Substitutions in a nanobody against an ABM domain-containing protein, one step at a time

The target is an ABM domain-containing protein from Actinomycetota.

Target sequence: MAGFVQIIEMKTSRYDEVDKLTDEWRAQTQGRRATGRAMVTKDRDTPNTYVVVVEFPSHEAAMKNNDLPETAQFAEQMAKLCDAPPTFRNLDLEKVESD

Starting nanobody, numbered sequentially along the chain: QVQLQESGGGLVQAGGSLRLSCAASGSIKSSDRLGWYRQAPGKQRELVAVIVDDYEFPADSVKGRFTISRDNAKNTVYLQMDSLRPEDTAVYYCNAAYPFGFGEAYWGQGTQVTVSS

Here is the predicted structure of the unmutated complex.
Amino acid sequence: MAGFVQIIEMKTSRYDEVDKLTDEWRAQTQGRRATGRAMVTKDRDTPNTYVVVVEFPSHEAAMKNNDLPETAQFAEQMAKLCDAPPTFRNLDLEKVESD
Amino acid sequence: QVQLQESGGGLVQAGGSLRLSCAASGSIKSSDRLGWYRQAPGKQRELVAVIVDDYEFPADSVKGRFTISRDNAKNTVYLQMDSLRPEDTAVYYCNAAYPFGFGEAYWGQGTQVTVSS
């Protein structure tokens, strides 16, 4: 049973607009996109920096988001709102430990 | 599958200019993340510039000197390098990736840029 996690770092002074755009994309793609828990965090030490941790059932499931027609426009619009290109780490889940 | 082929590297004196080209074998969408990276001997590969649609993101170290651009009709990405310095000496790699970084990125074979003092 494979799990997949993506870590996204964004640099933006316009996070409220990023958030709104993301909500619109999520609404447009409901039922058709890969789904999982997403945790949005703001870096305490680096201004205008957000780290998003997104969980997916698998890497293959996450890749299907690339095929959605709404994703291209979403990516182009996001580029307008970022001060640097977002960075991505694509991670296979090796182990989950809980207390 | 996308294949990438760089050209335009060479030897240039400090203060000079070069233009790198990267031809793609498949269609490049405006939403694809296209970029140039470089690697000097003994150093890690580092970002030089990224373009998504027509929005350019040069690295701080090259801002004001390097310009990334694209010609979608030719499936080609360019890096215009002006005011070159010896520390810009590296192998330059073209890169293409899906939006939001899913899937494997595609890399060219690299082209050598050497800047003499």
């Amino acid at each position: 049973m494979a799990g997949f996690v993506q870590i996204i770092e964004m640099k933006t002074s316009r996070y409220d607009e990023v958030d709104k755009l993301t909500d619109e994309w999520r609404a447009q793609t409901q039922g058709r996109r890969a789904t999982g828990r997403a945790m949005v965090t703001k870096d305490r030490d680096t201004p205008n920096t957000y780290v998003v941790v997104v969980e997916f059932p698998s890497h293959e499931a996450a890749m299907k988001n690339n095929d959605l027609p709404e994703t291209a426009q979403f990516a182009e619009q996001m580029a307008k709102l970022c001060d640097a290109p977002p960075t991505f780490r694509n991670l296979d889940l090796e182990k989950v430990e809980s207390d | 599958q996308v294949q990438l082929q760089e050209s335009g590297g060479g030897l240039v004196q400090a203060g000079g200019s070069l233009r790198l080209s990267c031809a793609a074998s498949g269609s490049i969408k405006s939403s694809d993340r296209l970029g140039w990276y470089r690697q000097a001997p003994g150093k890690q590969r580092e970002l030089v510039a990224v373009i998504v649609d027509d929005y350019e993101f040069p690295a701080d170290s090259v801002k004001g000197r390097f310009t990334i651009s694209r010609d979608n009709a030719k499936n080609t990405v360019y890096l215009q390098m002006d005011s070159l310095r010896p520390e810009d000496t590296a192998v330059y790699y073209c890169n293409a990736a899906y939006p939001f970084g899913f899937g494997e990125a595609y890399w060219g074979q690299g082209t050598q840029v050497t800047v003499s003092s």

Every structure and every binding effect below is computed, not measured, so read each one as a prediction.

1. The first step makes two substitutions, D53L in CDR2 and F102G in CDR3. The starting nanobody has no reliable modelled placement on the target, so what D53 and F102 touched cannot be said. Together, D53L+F102G is expected to be a far stronger binder, and it becomes the parent sequence. A dependable pose now appears. In it, L53 sits against target residues A72, Q73 and E76, while G102 only grazes M63 and N90. A likely contributor is the loss of a negative charge at 53, close to the target's own acidic E76, but the step doesn't separate the two changes.

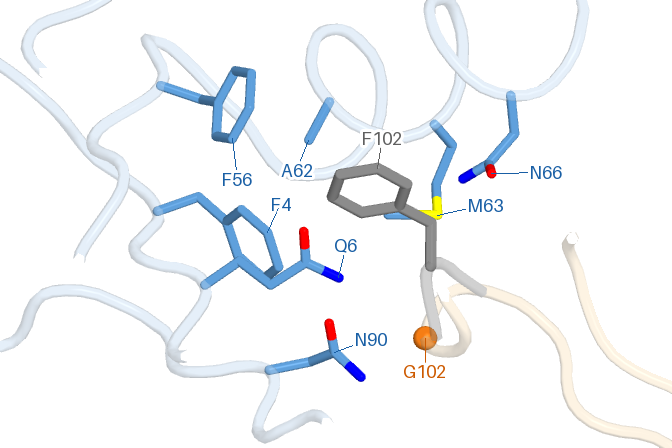
Close-up of F102G, with the old side chain in gray, the new one in orange and target residues in blue, including M63, N66 and N90. Only one of the repeated predictions is pictured each time, with dashes for its possible hydrogen bonds; the discussion ignores those that don't recur across predictions.

2. Next come L53I in CDR2 and G102D in CDR3. In the parent sequence, L53 rests on target A72, Q73 and E76, and G102 lightly meets M63 and N90. L53I+G102D is predicted to be deleterious, so the parent sequence stays. I53 still reaches A72 and E76 but not Q73, and D102 makes only slight contact with N90. Nearby, binder Y55 loses E76, F57 loses D83 and P99 loses A72. Isoleucine is as greasy as leucine but differently branched, which may explain the poorer coverage. How much G102D adds is unclear.

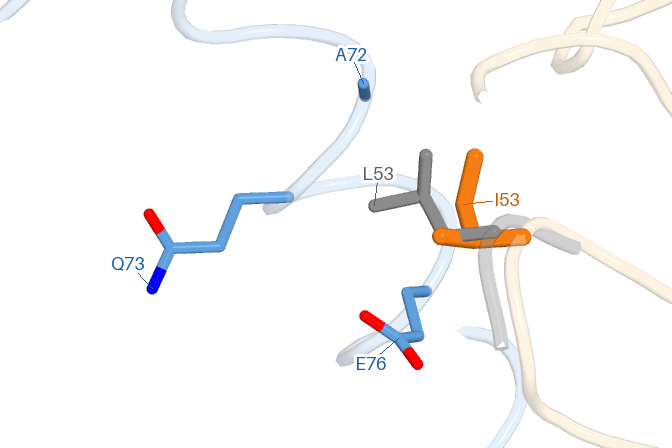
Close-up of L53I beside target residues A72, Q73 and E76.

3. This step pairs D54E in CDR2 with F100A in CDR3. The backbone of D54 hydrogen-bonds to target E76, although its acidic side chain lies near that like-charged residue. F100 is much more engaged: its backbone hydrogen-bonds to Q6 and N66, and its ring lies against T71, F74, A75, M78 and F88. D54E+F100A is expected to hurt binding badly, and the parent sequence is kept. The model no longer finds a trustworthy placement, so there are no new contacts to read. Alanine is probably too small to replace the large greasy side chain at 100, though D54E could share the blame.

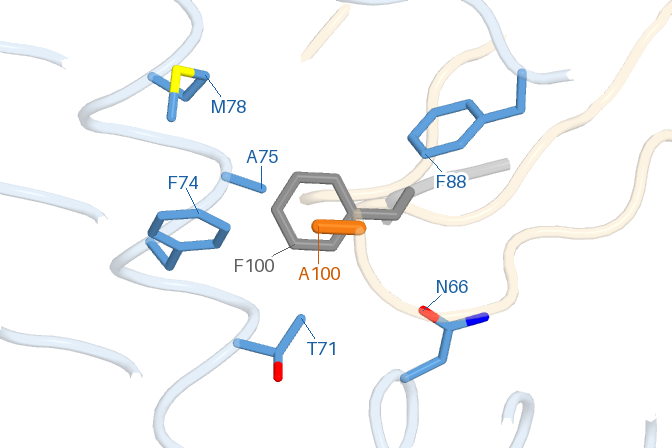
Close-up of F100A with target residues N66, T71, F74, A75, M78 and F88.

4. Here the substitutions are F57Y in CDR2 and G103L in CDR3. F57 covers target A79, C82, D83, A84 and P85, and the backbone of G103 hydrogen-bonds to H59. F57Y+G103L is expected to be a much weaker binder, leaving the parent sequence unchanged. The predicted pose is lost. Tyrosine keeps the ring and adds a hydroxyl, while leucine brings bulk where there was none, but nothing in the contacts says which change matters.

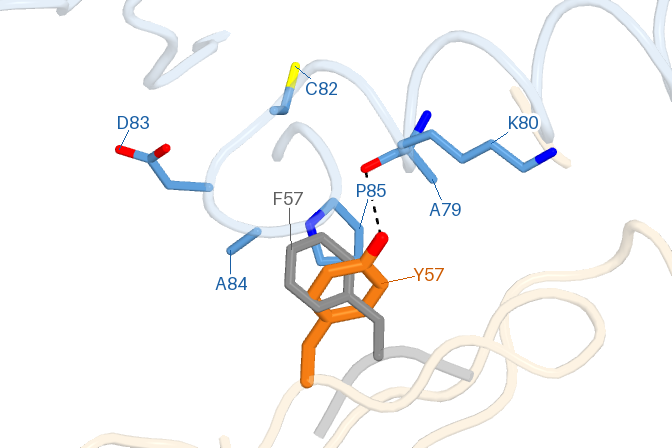
Close-up of F57Y near target residues A79, C82, D83, A84 and P85.

5. R33T in CDR1 is now combined with F100E in CDR3. R33 has only marginal contact with target P86 and F88. F100 has the broad contacts described in step 3. The model predicts R33T+F100E to be strongly deleterious, and the parent sequence carries on. Again no dependable pose remains. The likelier problem is a charged glutamate placed among greasy residues such as F74, M78 and F88, but R33T was not tested apart from it.

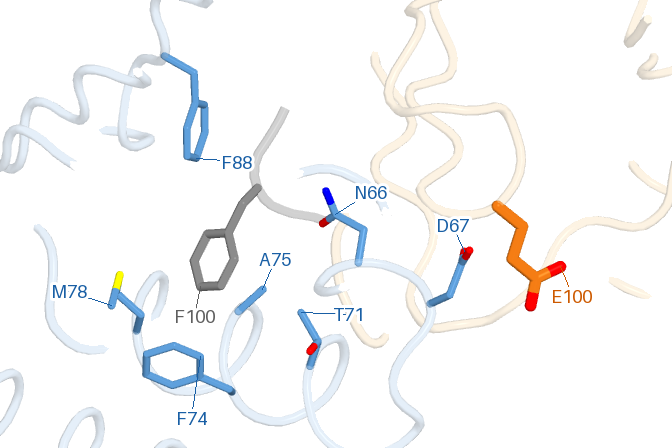
Close-up of F100E, laid onto the earlier design's pose, with target residues including T71, F74, M78 and F88.

6. D54E returns in CDR2, this time with G103D in CDR3. As before, D54 offers a backbone hydrogen bond to target E76 with its like charge close by, and the backbone of G103 bonds to H59. D54E+G103D is expected to be a far weaker binder, so the parent sequence is retained. The placement is no longer reliable, and the contacts don't explain why. D54E has now appeared in two such steps, each time with a partner that could be responsible.

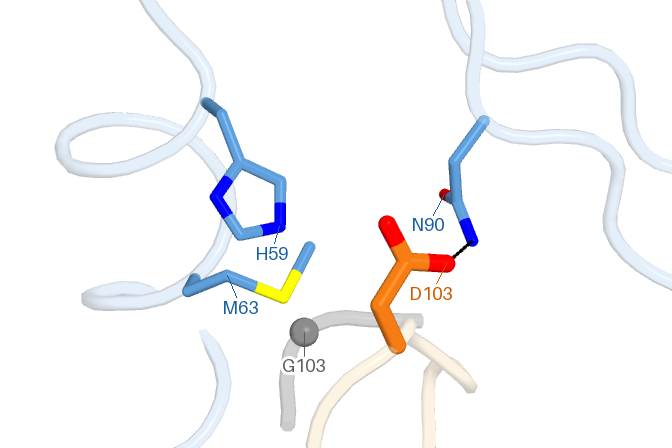
Close-up of G103D beside target residues H59, M63 and N90.

7. Two neighbours in CDR3 change together, P99Y and F100I. P99 sits against target N66 and A72, next to the wide greasy contact made by F100. P99Y+F100I is predicted to be highly deleterious, and the parent sequence stays in place. No usable pose is left. Tyrosine is much bulkier than proline and may not fit at 99, but F100I also alters the central contact, so this is only a suspicion.

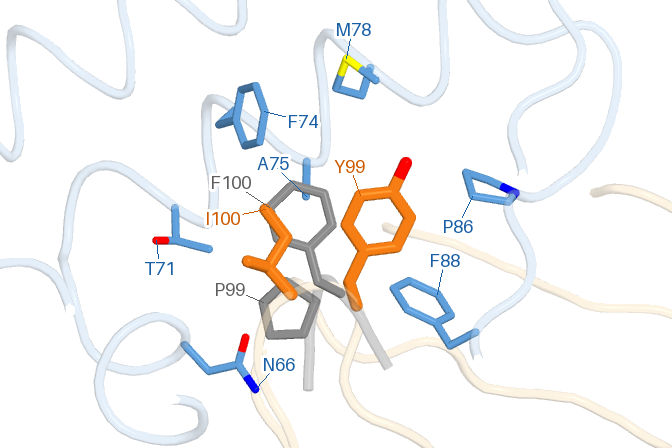
Close-up of P99Y and F100I with target residues N66, T71, F74, A75, M78, P86 and F88.

8. The next pair is F57L in CDR2 and G102Y in CDR3. F57 lies over target A79, C82, D83, A84 and P85, whereas G102 just brushes M63 and N90. F57L+G102Y is expected to hurt severely, and the parent sequence is unchanged. The modelled complex loses its defined placement. Leucine gives up the aromatic ring at 57, and tyrosine adds a large side chain at 102. Either could be the cause.

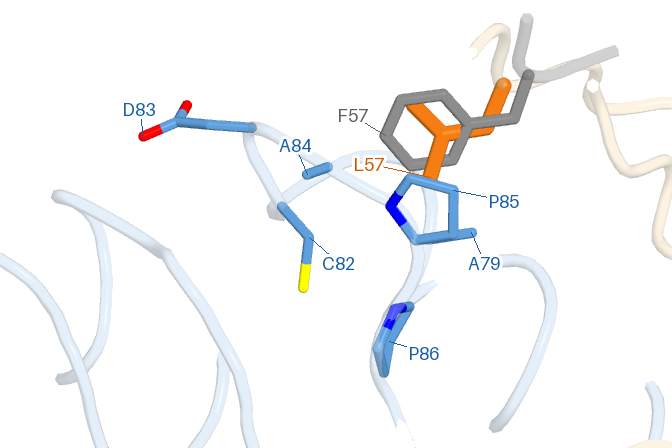
Close-up of F57L near target residues A79, C82, D83, A84 and P85.

9. L53I in CDR2 is now joined by F100I in CDR3. L53 touches target A72, Q73 and E76, and F100 makes its two backbone hydrogen bonds and its wide greasy contact. L53I+F100I is expected to be a weaker binder, so it is not carried forward. This time the pose survives and the losses can be read. I53 misses Q73. I100 keeps the backbone bond to N66 but not the one to Q6, and it reaches only T71 and F88. Binder V52 gains A79, while Y55 loses E76 and P99 loses A72. The shrunken greasy contact at 100 is a plausible reason, with L53I possibly adding to it.

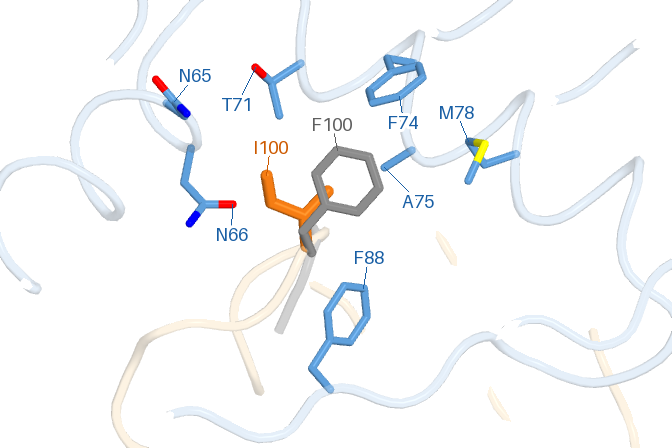
Close-up of F100I with target residues including N66, T71, F74, A75, M78 and F88.

10. F57Y in CDR2 is tried with Y98P in CDR3. F57 has its usual contacts from target A79 to P85, and Y98 rests on M63 and N66. F57Y+Y98P is predicted to be neutral, and the parent sequence remains as it was. Y57 keeps only A84 and P85, and P98 keeps only N66. Elsewhere the backbone of Y55 gains a hydrogen bond to E76, P99 swaps A72 for T71, F100 swaps A75 for W25, and L47 loses P85. Gains and losses may roughly cancel. F57Y is therefore not ruinous in every setting.

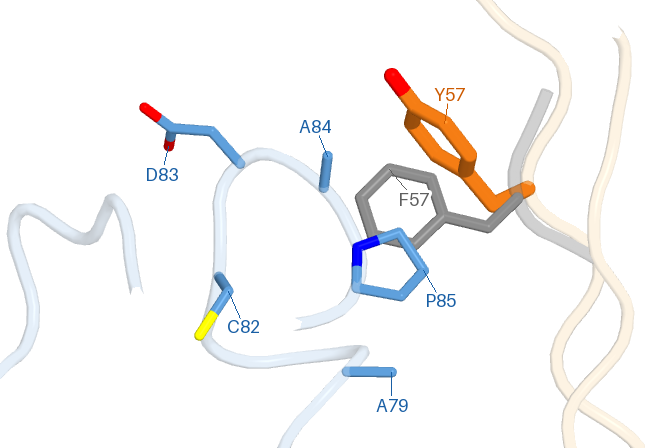
Close-up of F57Y beside target residues A79, C82, D83, A84 and P85.

11. Four substitutions arrive at once: L53K in CDR2, with P99A, F100Q and G103W in CDR3. In the parent sequence, L53 covers target A72, Q73 and E76, P99 covers N66 and A72, F100 fills the greasy area around F74, and the backbone of G103 bonds to H59. L53K+P99A+F100Q+G103W is expected to be a weaker binder, so the parent sequence holds. K53 does form a salt bridge with E76, and W103 lies against H59, M63 and N90. But Q100, despite keeping both backbone hydrogen bonds, retains only T71 among its side-chain neighbours, and A99 has just faint contacts. Polar glutamine suits a greasy surface poorly, which probably outweighs the gains.

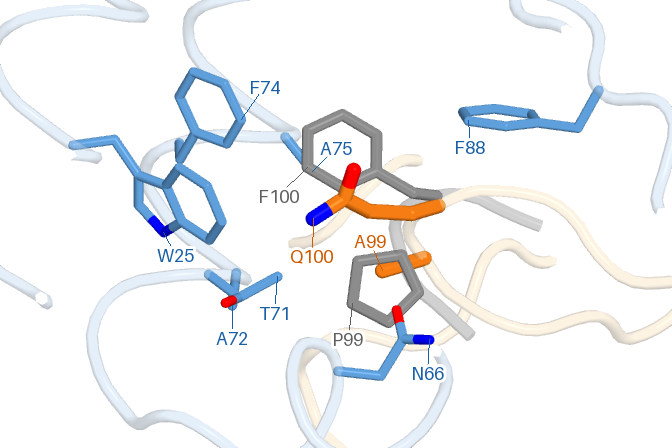
Close-up of P99A and F100Q with target residues including W25, N66, T71, A72, F74 and F88.

12. F57L in CDR2 is paired with G101M in CDR3. F57 makes the contacts already described. G101 has no side chain, yet it passes close to target Q6, M63, N66, F88 and N90. The combination F57L+G101M is predicted to be severely deleterious, and the parent sequence is kept. No dependable placement remains. With five target residues so near 101, a long methionine may simply lack room, though F57L is a second suspect.

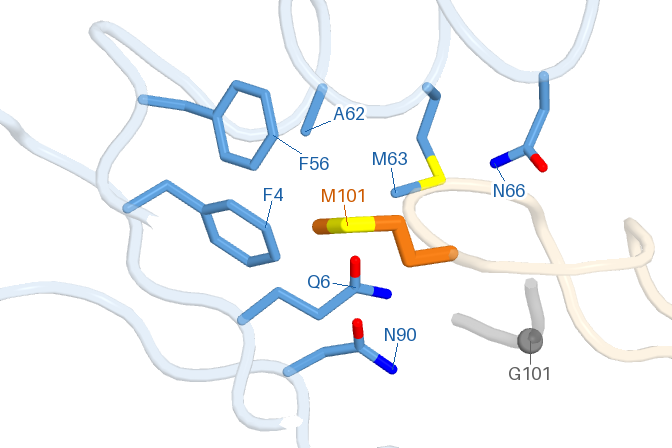
Close-up of G101M, laid onto the earlier design's pose, with target residues including Q6, M63, N66 and N90.

13. Both substitutions now fall in CDR3, F100L and G103L. F100 holds its central position against target T71, F74, A75, M78 and F88, and G103 contributes its backbone bond to H59. F100L+G103L is expected to be a stronger binder and becomes the new parent sequence. L100 keeps both backbone hydrogen bonds and every greasy neighbour except M78. L103 keeps the bond to H59 and adds contact with F4, H59, A62, M63 and N90, while binder E104 now meets M63. The new greasy side chain at 103 is the likeliest source of the gain.

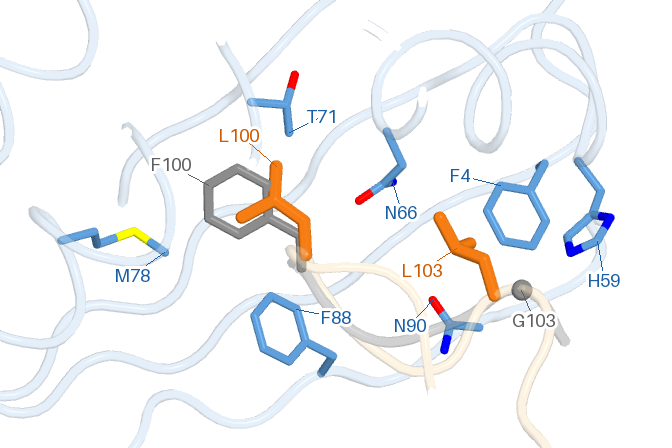
Close-up of F100L and G103L with target residues including F4, H59, T71, F88 and N90.

14. F57Y in CDR2 is set beside L100S in CDR3. F57 still covers target A79, C82, D83, A84 and P85, and L100 sits among T71, F74, A75 and F88 with backbone bonds to Q6 and N66. F57Y+L100S is expected to be a much weaker binder, so the parent sequence is unchanged. The pose is lost. Serine is small and polar, a poor stand-in for leucine here, and that is the more likely cause given that F57Y was tolerated in step 10.

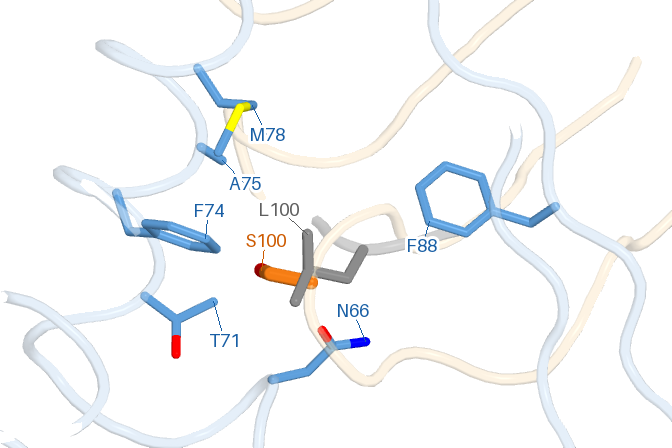
Close-up of L100S with target residues N66, T71, F74, A75, M78 and F88.

15. V52L in CDR2 goes in with Y98P in CDR3. V52 touches target A75 and E76, and Y98 touches M63 and N66. V52L+Y98P is predicted to be beneficial and is carried forward as the parent sequence. The contacts hardly account for this. L52 meets the same two residues as valine did, P98 keeps only N66, Y55 trades its side-chain contact with E76 for P85, and F57 lets go of A79 and C82. Leucine's slightly larger greasy surface may help, but that is a guess.

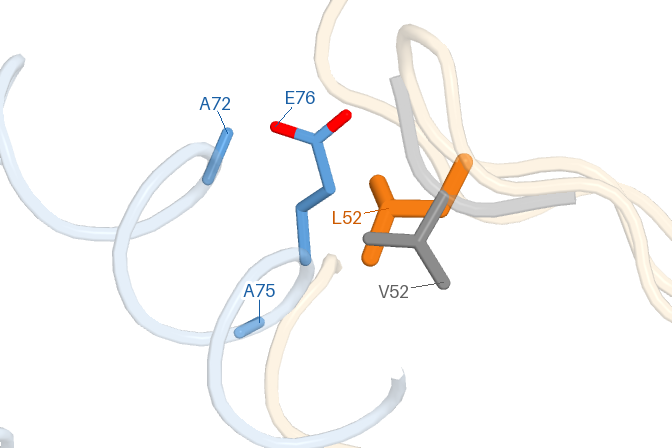
Close-up of V52L beside target residues A72, A75 and E76.

16. Four positions change: D32Y and R33W in CDR1, P58Y in CDR2 and G102P in CDR3. D32 and P58 have no lasting contact with the target. R33 barely reaches P86 and F88, and G102 barely reaches F88 and N90. D32Y+R33W+P58Y+G102P is expected to help, and it becomes the parent sequence. W33 now lies against A79 and P85. P102 rests on F88, and its backbone hydrogen-bonds to N90. P99 also gains T71 and L100 gains W25, while Y32 and Y58 still lack steady contact. The broad aromatic surface of W33 is a reasonable explanation, probably shared with P102.

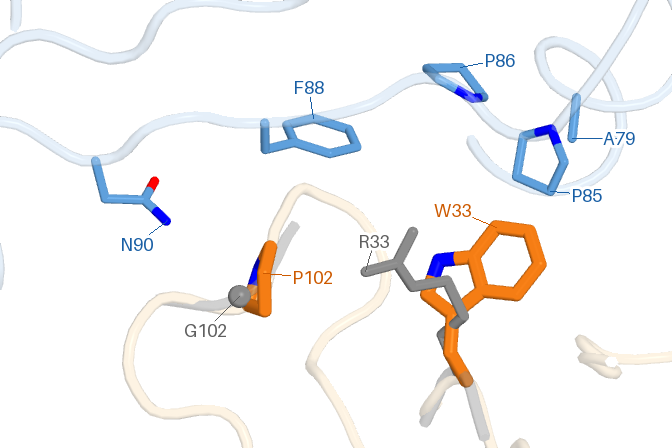
Close-up of R33W and G102P with target residues A79, P85, P86, F88 and N90.

17. Two neighbours in CDR2 are replaced, L52F and L53A. L52 sits on target A75 and E76, and L53 on A72, Q73 and E76. L52F+L53A is expected to be a weaker binder, and the parent sequence stays. F52 adds A72 to its contacts, but A53 is left with E76 alone. W33 loses P85, and the backbone bond from Y55 to E76 disappears. Alanine is probably too small to do leucine's work at 53, and the larger ring at 52 doesn't make up for it.

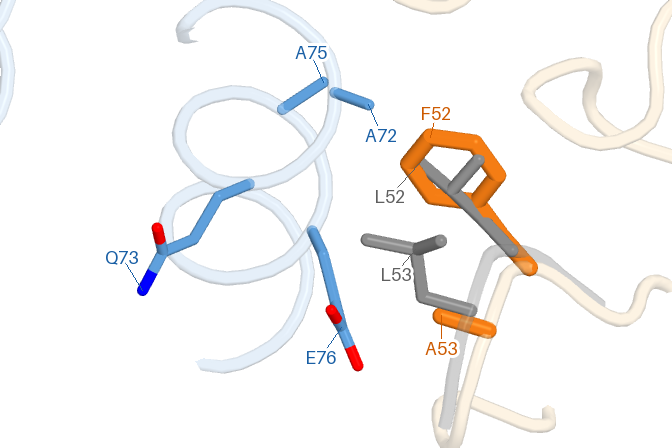
Close-up of L52F and L53A beside target residues A72, Q73, A75 and E76.

18. This step combines L52Y in CDR2 with P98T, G101L and L103I in CDR3. L52 covers target A75 and E76, P98 covers N66, G101 passes close to Q6, N66 and F88, and L103 sits among F4, H59, A62, M63 and N90. L52Y+P98T+G101L+L103I is predicted to be strongly deleterious, so the parent sequence is retained. The binder shifts on the target. Y52 gains a hydrogen bond to the backbone of A72, and T98 gains one to N66. L101 now lies against W25, V54 and F56, while I103 leaves its old neighbours for P86 and F88. W33 loses P85, and L53 loses A72 and Q73. Bulk at the tightly placed 101 could be what displaces the loop, but four changes together can't prove it.

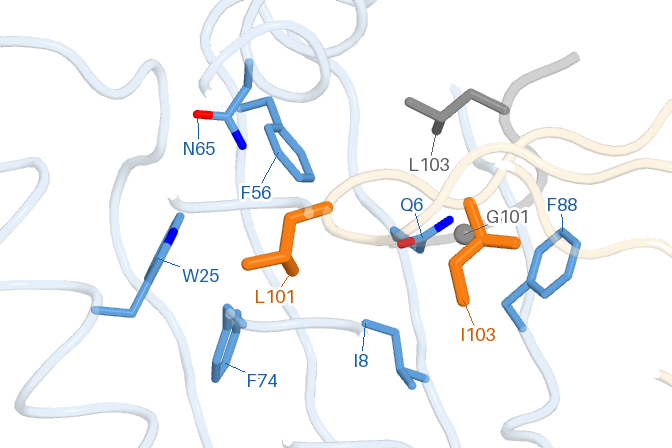
Close-up of G101L and L103I, with the old binder laid onto the new pose and target residues including Q6, W25, F56, N65 and F88.

The best design overall is the parent sequence from step 16, which is expected to be a far stronger binder than the starting nanobody and has a confident modelled interface.

Final sequence: QVQLQESGGGLVQAGGSLRLSCAASGSIKSSYWLGWYRQAPGKQRELVAVILLDYEFYADSVKGRFTISRDNAKNTVYLQMDSLRPEDTAVYYCNAAPPLGPLEAYWGQGTQVTVSS

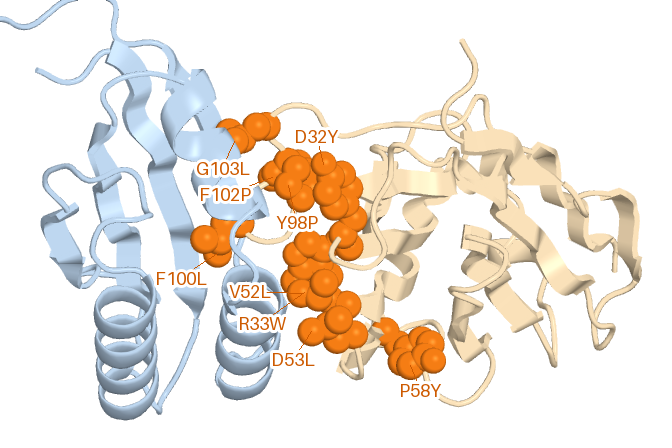
The whole final complex, with the target in pale blue, the binder in pale orange and the side chains that differ from the start as orange spheres.

What this target wants, as far as the predictions go, is a greasy CDR3 held closely against it, with CDR2 and W33 covering the neighbouring helix and loop. Position 100 is central. Leucine or phenylalanine is favored there, facing target W25, T71, F74 and F88, while alanine, serine, glutamate, glutamine and isoleucine all appear in losing steps. Position 103 favors leucine against F4, H59, A62 and M63, although G103L did fail alongside F57Y. Position 101 is best left as glycine, since both larger residues tried there came with large predicted losses. Proline looks suitable at 98, 99 and 102.

In CDR2, leucine is favored at 53, over A72, Q73 and E76. Isoleucine, alanine and lysine all came with losses, even though lysine formed a salt bridge. Leucine also suits 52, and phenylalanine remains the safest choice at 57, where tyrosine gave mixed results. D54 is best left alone, because both steps with glutamate failed, though never in isolation. K29, which forms a salt bridge with target D67, and Y55, which meets E76, A79, K80 and P85, were never varied, so their importance is inferred from contacts only.

The predictions advise against putting small, polar or charged side chains at 100, bulk at 101, or acidic residues near E76. Most steps changed several residues at once, so these preferences would be worth checking with single substitutions.